# Reading an antibody interface with a repressor protein

The starting design is an antibody Fv that sits across helices and loops of its target, a repressor protein.

Target: MKLNTEKIRELRLSKGFTQIEVAETIGYTNRNSYSQVETGKREPNLHRLSLLANLYEVTIDELMK

Starting design: VH: EVQLVQSGAEVKKPGESLKISCKGSGYTSRDYWIGWVRQMPGKGLEWMGIIYPADSSARYSPSFQGQVTISADKSITTAYLQWSSLKASDTAMYYCARINWPSTELREYWGQGTLVTVSS VL: DIVMTQTPLSSPVTLGQPASISCRSSQSLLDSDGESYLSWLQQRPGQPPRLLIYKASNRASGVPDRFSGSGAGTDFTLKISRVEAEDVGVYYCMQGLELIFTFGGGTKVEIK

The two are predicted to dock like this:
């Protein structure tokens, strides 16, 4: 799995979201789970990936390297 | 109810192009993925790749990367699997599958299959 | 890619007797929601696959209760409590955790 973790962090910051807000929106029960997505330690499942793309208003391809 | 209807069987020669389709109906959400699966005669299932039709983002299993093109036309709820130059080894049954995420669960719905025969 | 290993490859069974199929993944299928993203599919002769079990243990709509799934993480089992003639076919496990799904090699269930 090749997430573009730099882009994902930049998108969150450009939208003004906290990690807690993003975690809640894509169905994580723990903010740390989303923090791990941004560091590359965790991969979201297909559903969470689609929710993230929708939240950031980008395509799935834009979240990937 | 979700239904996936695939295009009909194809008989082709090596070197010819082909595009087969998977048309969905009964969708109430655009939050779904369409996958393509190959089953060679007498063999198991092989996941070829997936597409998110809402934005046309496609991903391929390593052995199929560069071998096929997966695309979608969301306006008619149709996904496509396409070869630019068929080989005899492409002879197989091809299935599409819809993966959707209702609020709490993963579900899979399957098309009826498209038999592709490639022979001289 | 997550490798899925099924055993046995073939399960001949006497009508009315139980069958058990094992699936092992090369890495955990457990997600942060506490669910394991493992599906079981049935393919009857000459038919497309159909979903039997999702998230390791949940029966899909219309699947008889003689089918049950269990396990979590890396080790999963599909059981058929009393095999009927209509249960003949090939059973596959499939992981749905990562973007690129992968199948087990299949287990053929047949009446002996």
């Amino acid at each position: 799995m090749k997430l573009n973790t730099e882009k994902i962090r930049e998108l969150r910051l450009s939208k003004g979201f906290t990690q807690i807000e993003v975690a809640e929106t894509i169905g994580y029960t723990n903010r740390n789970s989303y923090s791990q997505v941004e560091t590359g330690k965790r991969e979201p499942n297909l559903h969470r990936l689609s929710l993230l793309a929708n939240l950031y208003e980008v395509t799935i391809d834009e979240l990937m390297k | 109810e979700v239904q996936l209807v695939q295009s009909g069987a194809e008989v082709k020669k090596p070197g010819e192009s082909l595009k087969i389709s998977c048309k969905g109906s009964g969708y109430t959400s655009r939050d779904y993925w369409i996958g393509w699966v190959r089953q060679m005669p007498g063999k198991g299932l092989e996941w070829m790749g997936i597409i998110y039709p809402a934005d046309s983002s496609a991903r391929y299993s390593p052995s199929f990367q560069g071998q096929v093109t997966i695309s979608a036309d969301k306006s008619i709820t149709t996904a496509y699997l396409q070869w630019s130059s068929l080989k005899a080894s492409d002879t197989a049954m091809y299935y599409c599958a819809r993966i959707n995420w209702p609020s709490t669960e993963l579900r899979e719905y399957w098309g009826q299959g498209t038999l592709v025969t490639v022979s001289s | 890619d997550i490798v899925m290993t099924q055993t046995p490859l073939s399960s001949p069974v006497t009508l009315g007797q139980p069958a058990s199929i094992s699936c092992r993944s090369s890495q955990s299928l457990l997600d942060s929601d506490g669910e394991s993203y493992l599906s079981w599919l049935q393919q009857r002769p000459g038919q497309p696959p159909r979903l039997l079990i999702y998230k390791a243990s949940n029966r899909a709509s219309g699947v008889p209760d003689r089918f049950s799934g269990s396990g979590a993480g890396t080790d999963f089992t599909l059981k058929i409590s009393r095999v009927e003639a209509e249960d003949v076919g090939v059973y596959y496990c499939m992981q749905g955790l990562e973007l690129i799904f992968t199948f087990g090699g299949g287990t053929k269930v047949e009446i002996k």

Binder residues carry VH or VL and are numbered sequentially along each chain; unprefixed residues are the target's. Structures and changes in binding are all computed, not measured.

VH Trp33, VH Ile50, VH Trp101, VL Leu99 and VL Phe101 gather around the target's Leu46. CDR-H2 lies along Thr59, Ile60 and Asp61, while CDR-L1 faces Tyr28 and Arg48. Each candidate is built on, and compared with, the best design so far, called the reference.

## The polar flanks

We begin with VH aspartate 31 to leucine and VH aspartate 55 to isoleucine. The former aspartate hydrogen-bonds to His47 and Ser50; the latter rests against Thr59 and bonds to the Ile60 backbone. Together the swaps are predicted to render the binder less potent. No reliable pose emerges, though losing both hydrogen-bonding side chains is a plausible cause.

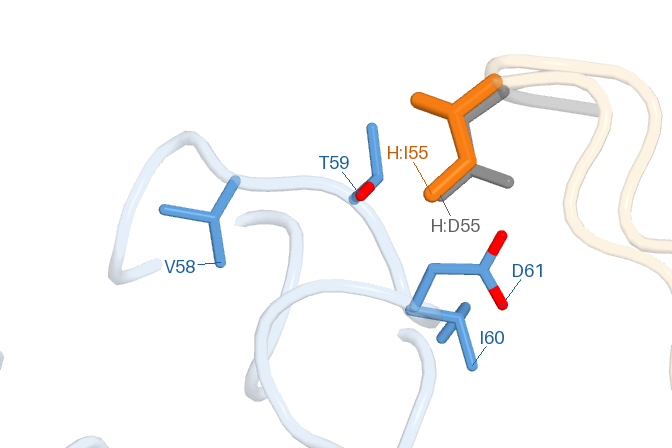
VH aspartate 55 to isoleucine, overlaid on the reference pose near Thr59 and Ile60, with the old side chain gray, the new orange and target residues blue. The close-ups each come from a single predicted structure, whose polar contacts are dashed; the text follows the consensus of the predictions, so the two can differ.

Next come VH aspartate 31 to glutamate, at the His47 and Ser50 contact, and VL serine 32 to phenylalanine, against Tyr28. Predicted affinity comes out behind the reference. Both side chains grow, but the placement is too uncertain to establish crowding.

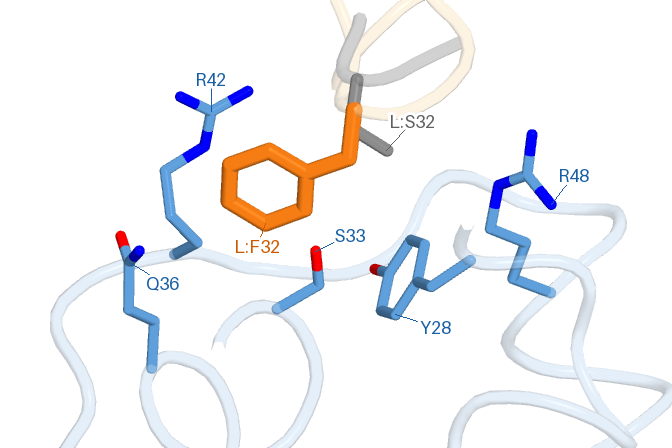
VL serine 32 to phenylalanine, near Tyr28, Ser33 and Arg48.

Another candidate pairs VH aspartate 55 to leucine with VH serine 57 to asparagine. The aspartate meets Thr59 and Ile60, and the serine hydrogen-bonds to the backbone of Ile60 and Asp61. If both swaps are made, the binder is expected to bind worse. The pose is unresolved; perhaps this stretch of backbone prefers the original short polar partners.

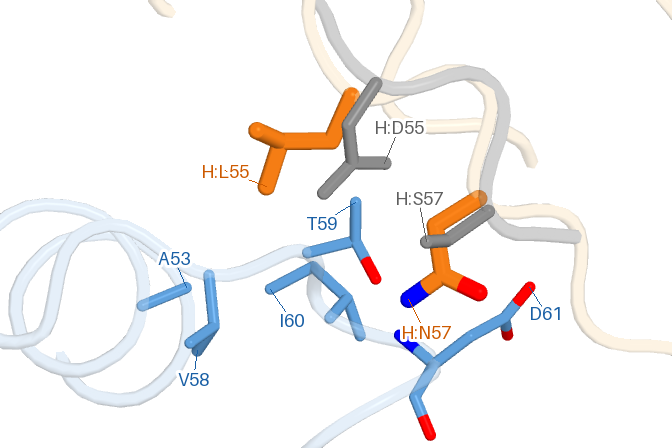
VH aspartate 55 to leucine and VH serine 57 to asparagine, overlaid on the reference pose near Thr59, Ile60 and Asp61.

Now consider VL serine 32 to aspartate, where the serine leans on Tyr28. In this binder, the swap boosts predicted binding and is carried forward. The aspartate keeps that contact and hydrogen-bonds to the backbone of Thr29 and Asn30 and the side chains of Thr29 and Ser33. A carboxylate can accept bonds from both backbone amides and hydroxyls, which probably suits this loop. Elsewhere, VH Arg59 gains a salt bridge to Asp61, and both it and VL Ile100 meet Met1.

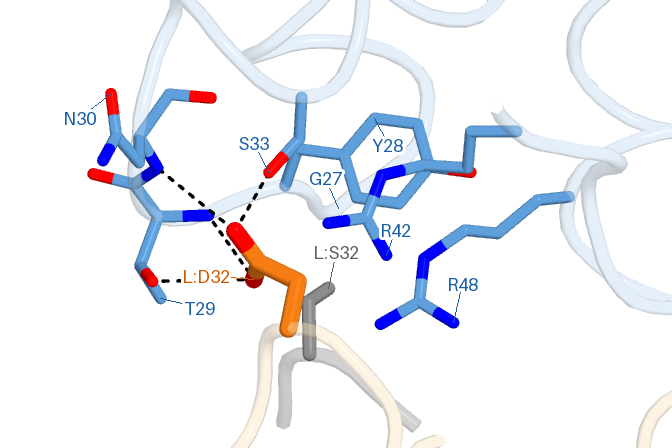
VL serine 32 to aspartate, near Tyr28, Thr29, Asn30 and Ser33.

## Around Leu46 and Arg48

VL leucine 99 to threonine alters a residue lying against Met1 and Leu46. The swap is predicted to render the binder more potent, and it joins the reference. Threonine retains only the Leu46 contact, while VH Asp31 loses its bond to Ser50. These contacts do not explain the gain.

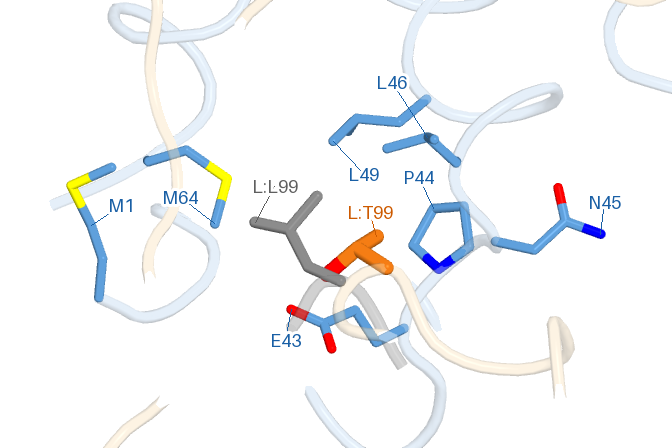
VL leucine 99 to threonine, near Met1, Leu46 and Leu49.

VH tryptophan 33 to lysine comes with VL threonine 99 to isoleucine. Both old residues touch Leu46, and the tryptophan also covers Ser50 and Ile60. Computed affinity falls far behind the reference, with no dependable pose. A charge beside nonpolar side chains is probably costly, but neither swap is isolated.

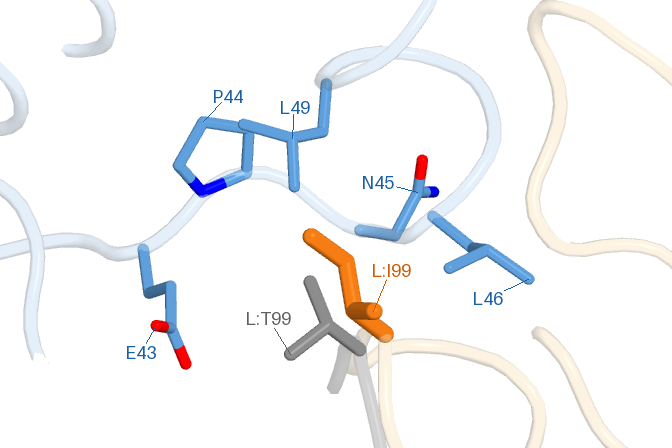
VL threonine 99 to isoleucine, overlaid on the reference pose near Leu46 and Leu49.

VL aspartate 33 to serine changes a salt-bridge partner of Arg48. If this swap is made, the binder is expected to bind far worse. Serine finds no lasting contact, and VL Asp31 loses a salt bridge to Arg42. A neutral hydroxyl apparently cannot replace the charge facing this basic patch.

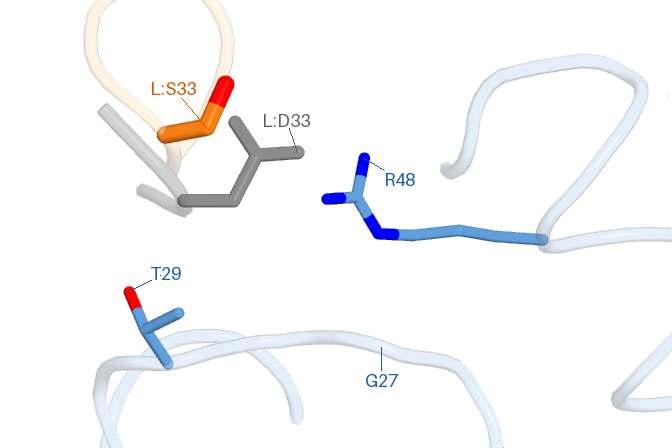
VL aspartate 33 to serine, near Gly27, Thr29 and Arg48.

Take VH tryptophan 101 to phenylalanine with VL aspartate 32 to serine. The tryptophan contacts Leu46 and His47; the aspartate bonds to Thr29, Asn30 and Ser33. The pair reduces predicted binding. Phenylalanine keeps the same partners, whereas serine only grazes the target. The lost hydrogen bonds are a likely cause, since the opposite VL swap helps on its own, though the smaller ring may contribute.

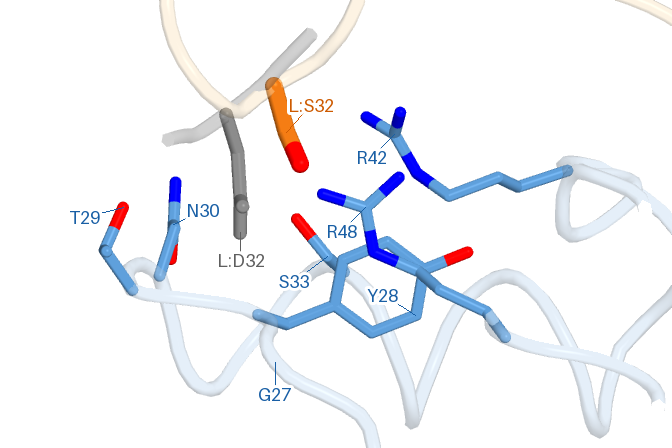
VL aspartate 32 to serine, near Thr29, Asn30 and Ser33.

VH tryptophan 33 to tyrosine and VH aspartate 55 to methionine alter, respectively, the cover over Leu46, Ser50 and Ile60 and the contact with Thr59 and the Ile60 backbone. They are predicted to render the binder far less potent. Without a trustworthy pose, we can only suspect the smaller ring, the missing carboxylate, or both.

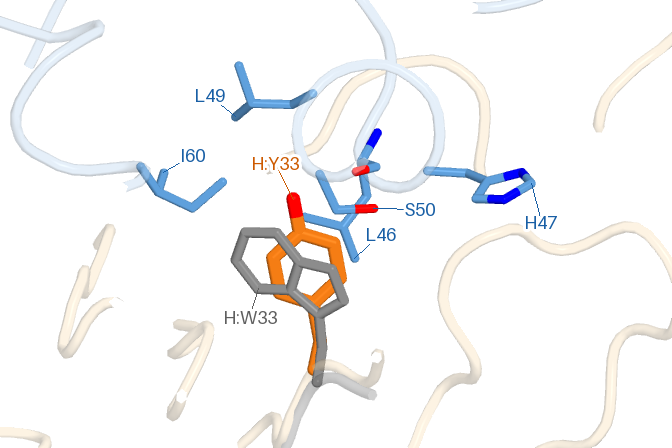
VH tryptophan 33 to tyrosine, overlaid on the reference pose near Leu46, Ser50 and Ile60.

VL aspartate 33 to tryptophan revisits the Arg48 salt bridge. Modelled affinity comes out far behind the reference, and the pose is uncertain. With small and large neutral replacements both faring badly, charge seems to be what matters.

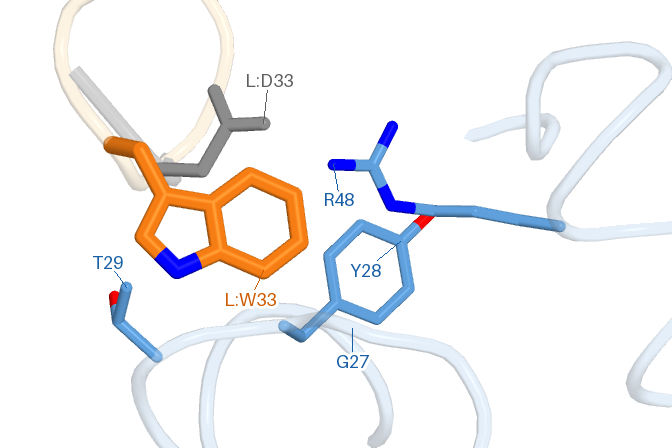
VL aspartate 33 to tryptophan, near Tyr28 and Arg48.

## The periphery and CDR-L3

VH serine 56 to glycine comes with VH glutamate 108 to isoleucine. The serine just brushes Asp61, and the glutamate has no persistent target contact. If both swaps are made, the binder is expected to bind better, so both enter the reference. Neither new residue holds the target, but VH Tyr52 gains a hydrogen bond to Asn54. The effect may be indirect, through loop shape, and cannot be assigned to either swap.

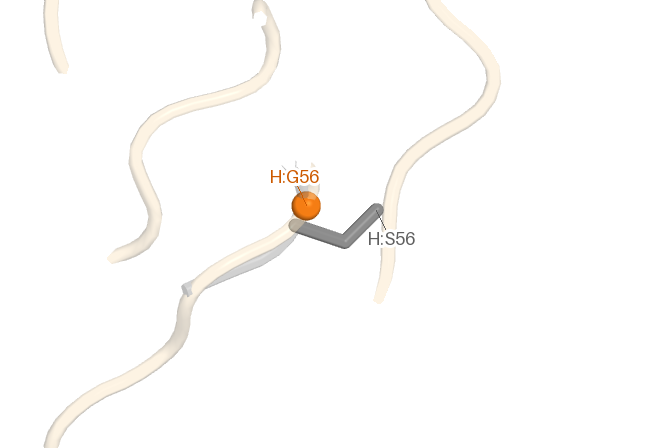
VH serine 56 to glycine, with no target residue close enough to draw.

VL leucine 97 to threonine changes a residue that skims Glu43, Pro44 and Asn45. Predicted binding is essentially unaltered, and the reference stands. Threonine stays marginal, VL Thr99 picks up Glu43, and VL Tyr37 loses a hydrogen bond to Arg48. These changes may offset each other.

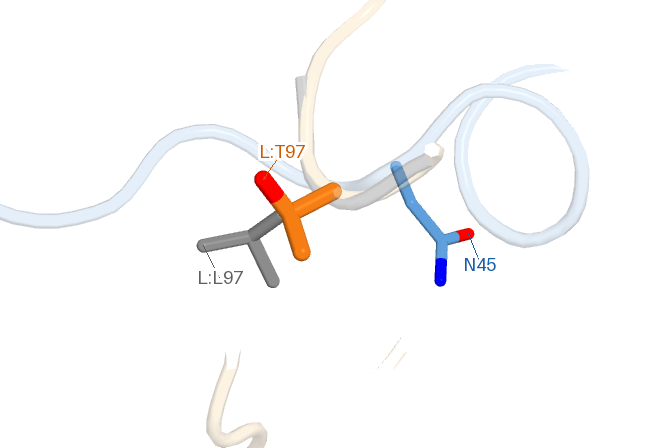
VL leucine 97 to threonine, near Asn45.

Next are VL glycine 96 to aspartate, lightly touching Asn45, and VL phenylalanine 101 to leucine, against Leu46. The pair is predicted to render the binder more potent, and both are kept. Each position retains its partner, and VH Asp31 regains its bond to Ser50. Leucine may fit Leu46 more comfortably, but the two contributions cannot be separated.

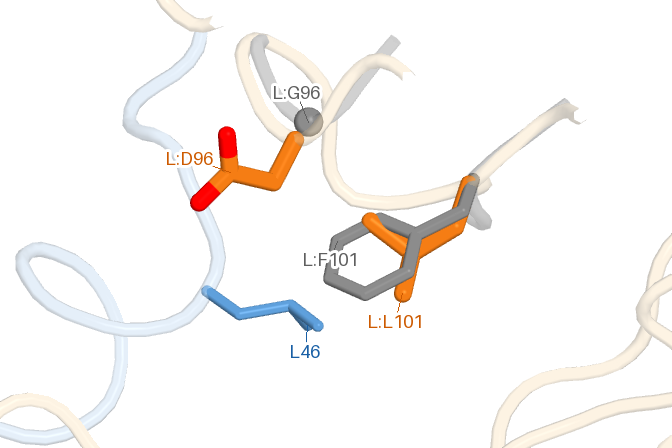
VL glycine 96 to aspartate and VL phenylalanine 101 to leucine, with Leu46.

## The VH face over Ser50 and Ile60

VH tyrosine 52 to histidine replaces a ring that rests on Ser50 and Ile60 and hydrogen-bonds to Asn54. Predicted affinity comes out behind the reference. Histidine keeps only Ile60, probably because it lacks tyrosine's reach.

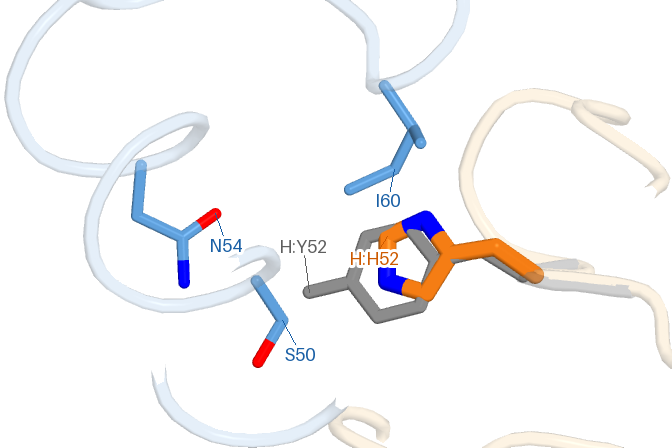
VH tyrosine 52 to histidine, near Ser50, Asn54 and Ile60.

Now combine VH tryptophan 33 to methionine with VH tryptophan 101 to phenylalanine. Both tryptophans contact Leu46; the first adds Ser50 and Ile60, the second His47. With these swaps, the binder is expected to bind far worse. Methionine keeps only Leu46 and phenylalanine only His47, while hydrogen bonds from VH Asp31 to Ser50 and VH Ser57 to Asp61 disappear. The broad indole rings probably span surfaces that this smaller pair cannot.

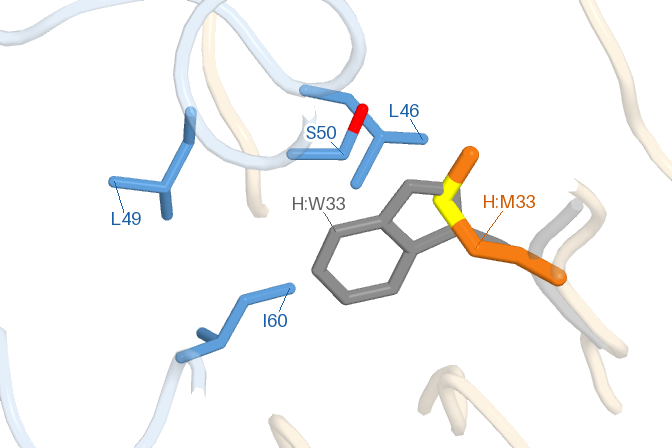
VH tryptophan 33 to methionine, near Leu46, Ser50 and Ile60.

VH aspartate 31 to glutamate now appears alone, at the hydrogen bond to Ser50. In this binder, it leaves predicted binding about the same and is not kept. The longer acid bonds to Asn54 instead, apparently an even trade. This hints that VL Phe32 is the liability in the earlier pairing, although the background differs.

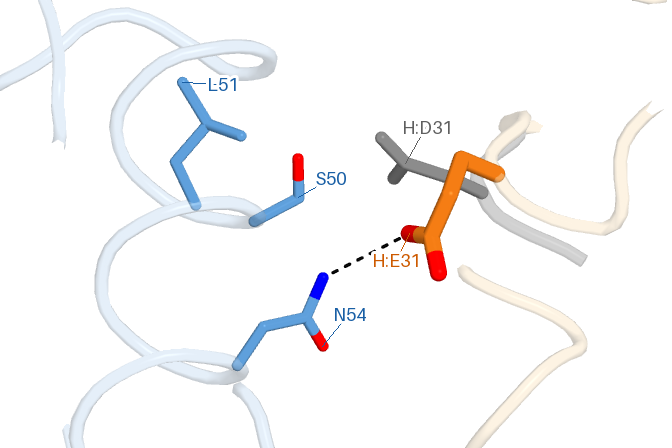
VH aspartate 31 to glutamate, near Ser50 and Asn54.

VH arginine 59 to phenylalanine changes a residue now only grazing Met1 and Met64. It is predicted to render the binder neither more nor less potent, so arginine stays. The ring settles against Met1, Ile60 and Met64, showing that added contact need not bring a predicted gain.

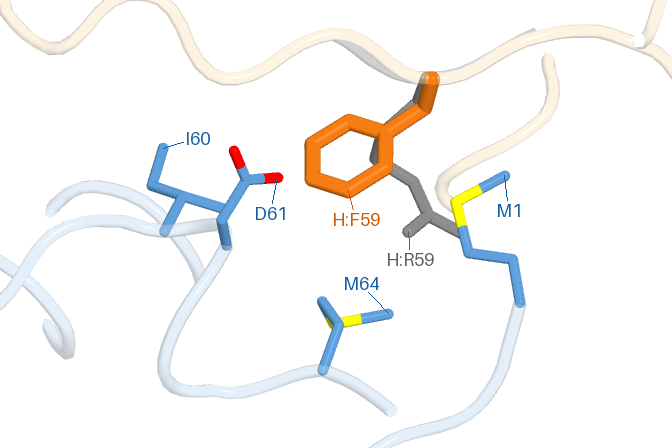
VH arginine 59 to phenylalanine, near Met1, Ile60 and Met64.

VH tyrosine 52 to proline returns to the contact with Ser50, Asn54 and Ile60. Computed affinity comes out far behind the reference. The binder shifts, placing proline against Met1, Ile60 and Asp61. VH Trp33 gains Leu49 and VH Arg59 pairs with Glu43, but VH Asp31 loses Ser50 and VH Asp55 releases Thr59 and Ile60. Proline removes the aromatic ring and constrains the backbone, which may explain the wider disruption.

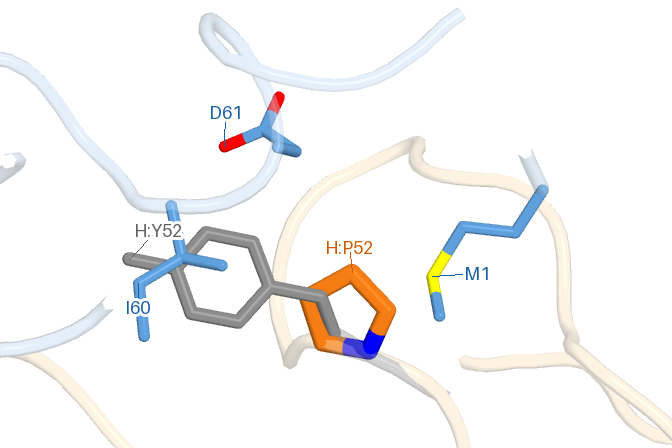
VH tyrosine 52 to proline, with the reference overlaid on the new pose near Met1, Ile60 and Asp61.

## The whole interface

The best design carries VH Gly56, VH Ile108, VL Asp32, VL Asp96, VL Thr99 and VL Leu101, and is predicted to bind far better than the start.

Final design: VH: EVQLVQSGAEVKKPGESLKISCKGSGYTSRDYWIGWVRQMPGKGLEWMGIIYPADGSARYSPSFQGQVTISADKSITTAYLQWSSLKASDTAMYYCARINWPSTELRIYWGQGTLVTVSS VL: DIVMTQTPLSSPVTLGQPASISCRSSQSLLDDDGESYLSWLQQRPGQPPRLLIYKASNRASGVPDRFSGSGAGTDFTLKISRVEAEDVGVYYCMQDLETILTFGGGTKVEIK

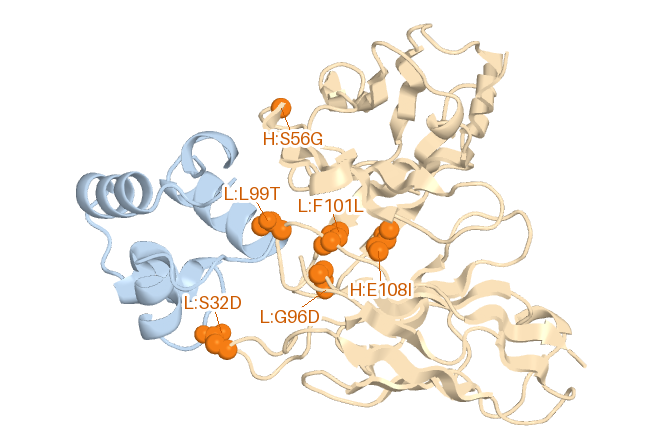
The final complex, with the target pale blue, the binder pale orange and side chains that differ from the start as orange spheres.

The predictions favor broad aromatics over Leu46, His47, Ser50 and Ile60: tyrosine at VH 52 and, on the evidence of paired swaps, tryptophan at VH 33 and perhaps VH 101. The VL side of Leu46 accepts smaller residues, threonine at VL 99 and leucine at VL 101.

They also favor an acidic CDR-L1, with VL Asp31 and VL Asp33 facing the target's arginines and VL Asp32 bonding to the loop at Thr29. Short polar residues at VH 55 and VH 57 appear to suit the backbone around Ile60, while VH 31 tolerates either acid, and VH 59 and VL 97 allow some variation. The changes to avoid are neutralizing VL 33, giving up the hydrogen bonds at VL 32, and shrinking the central VH aromatics.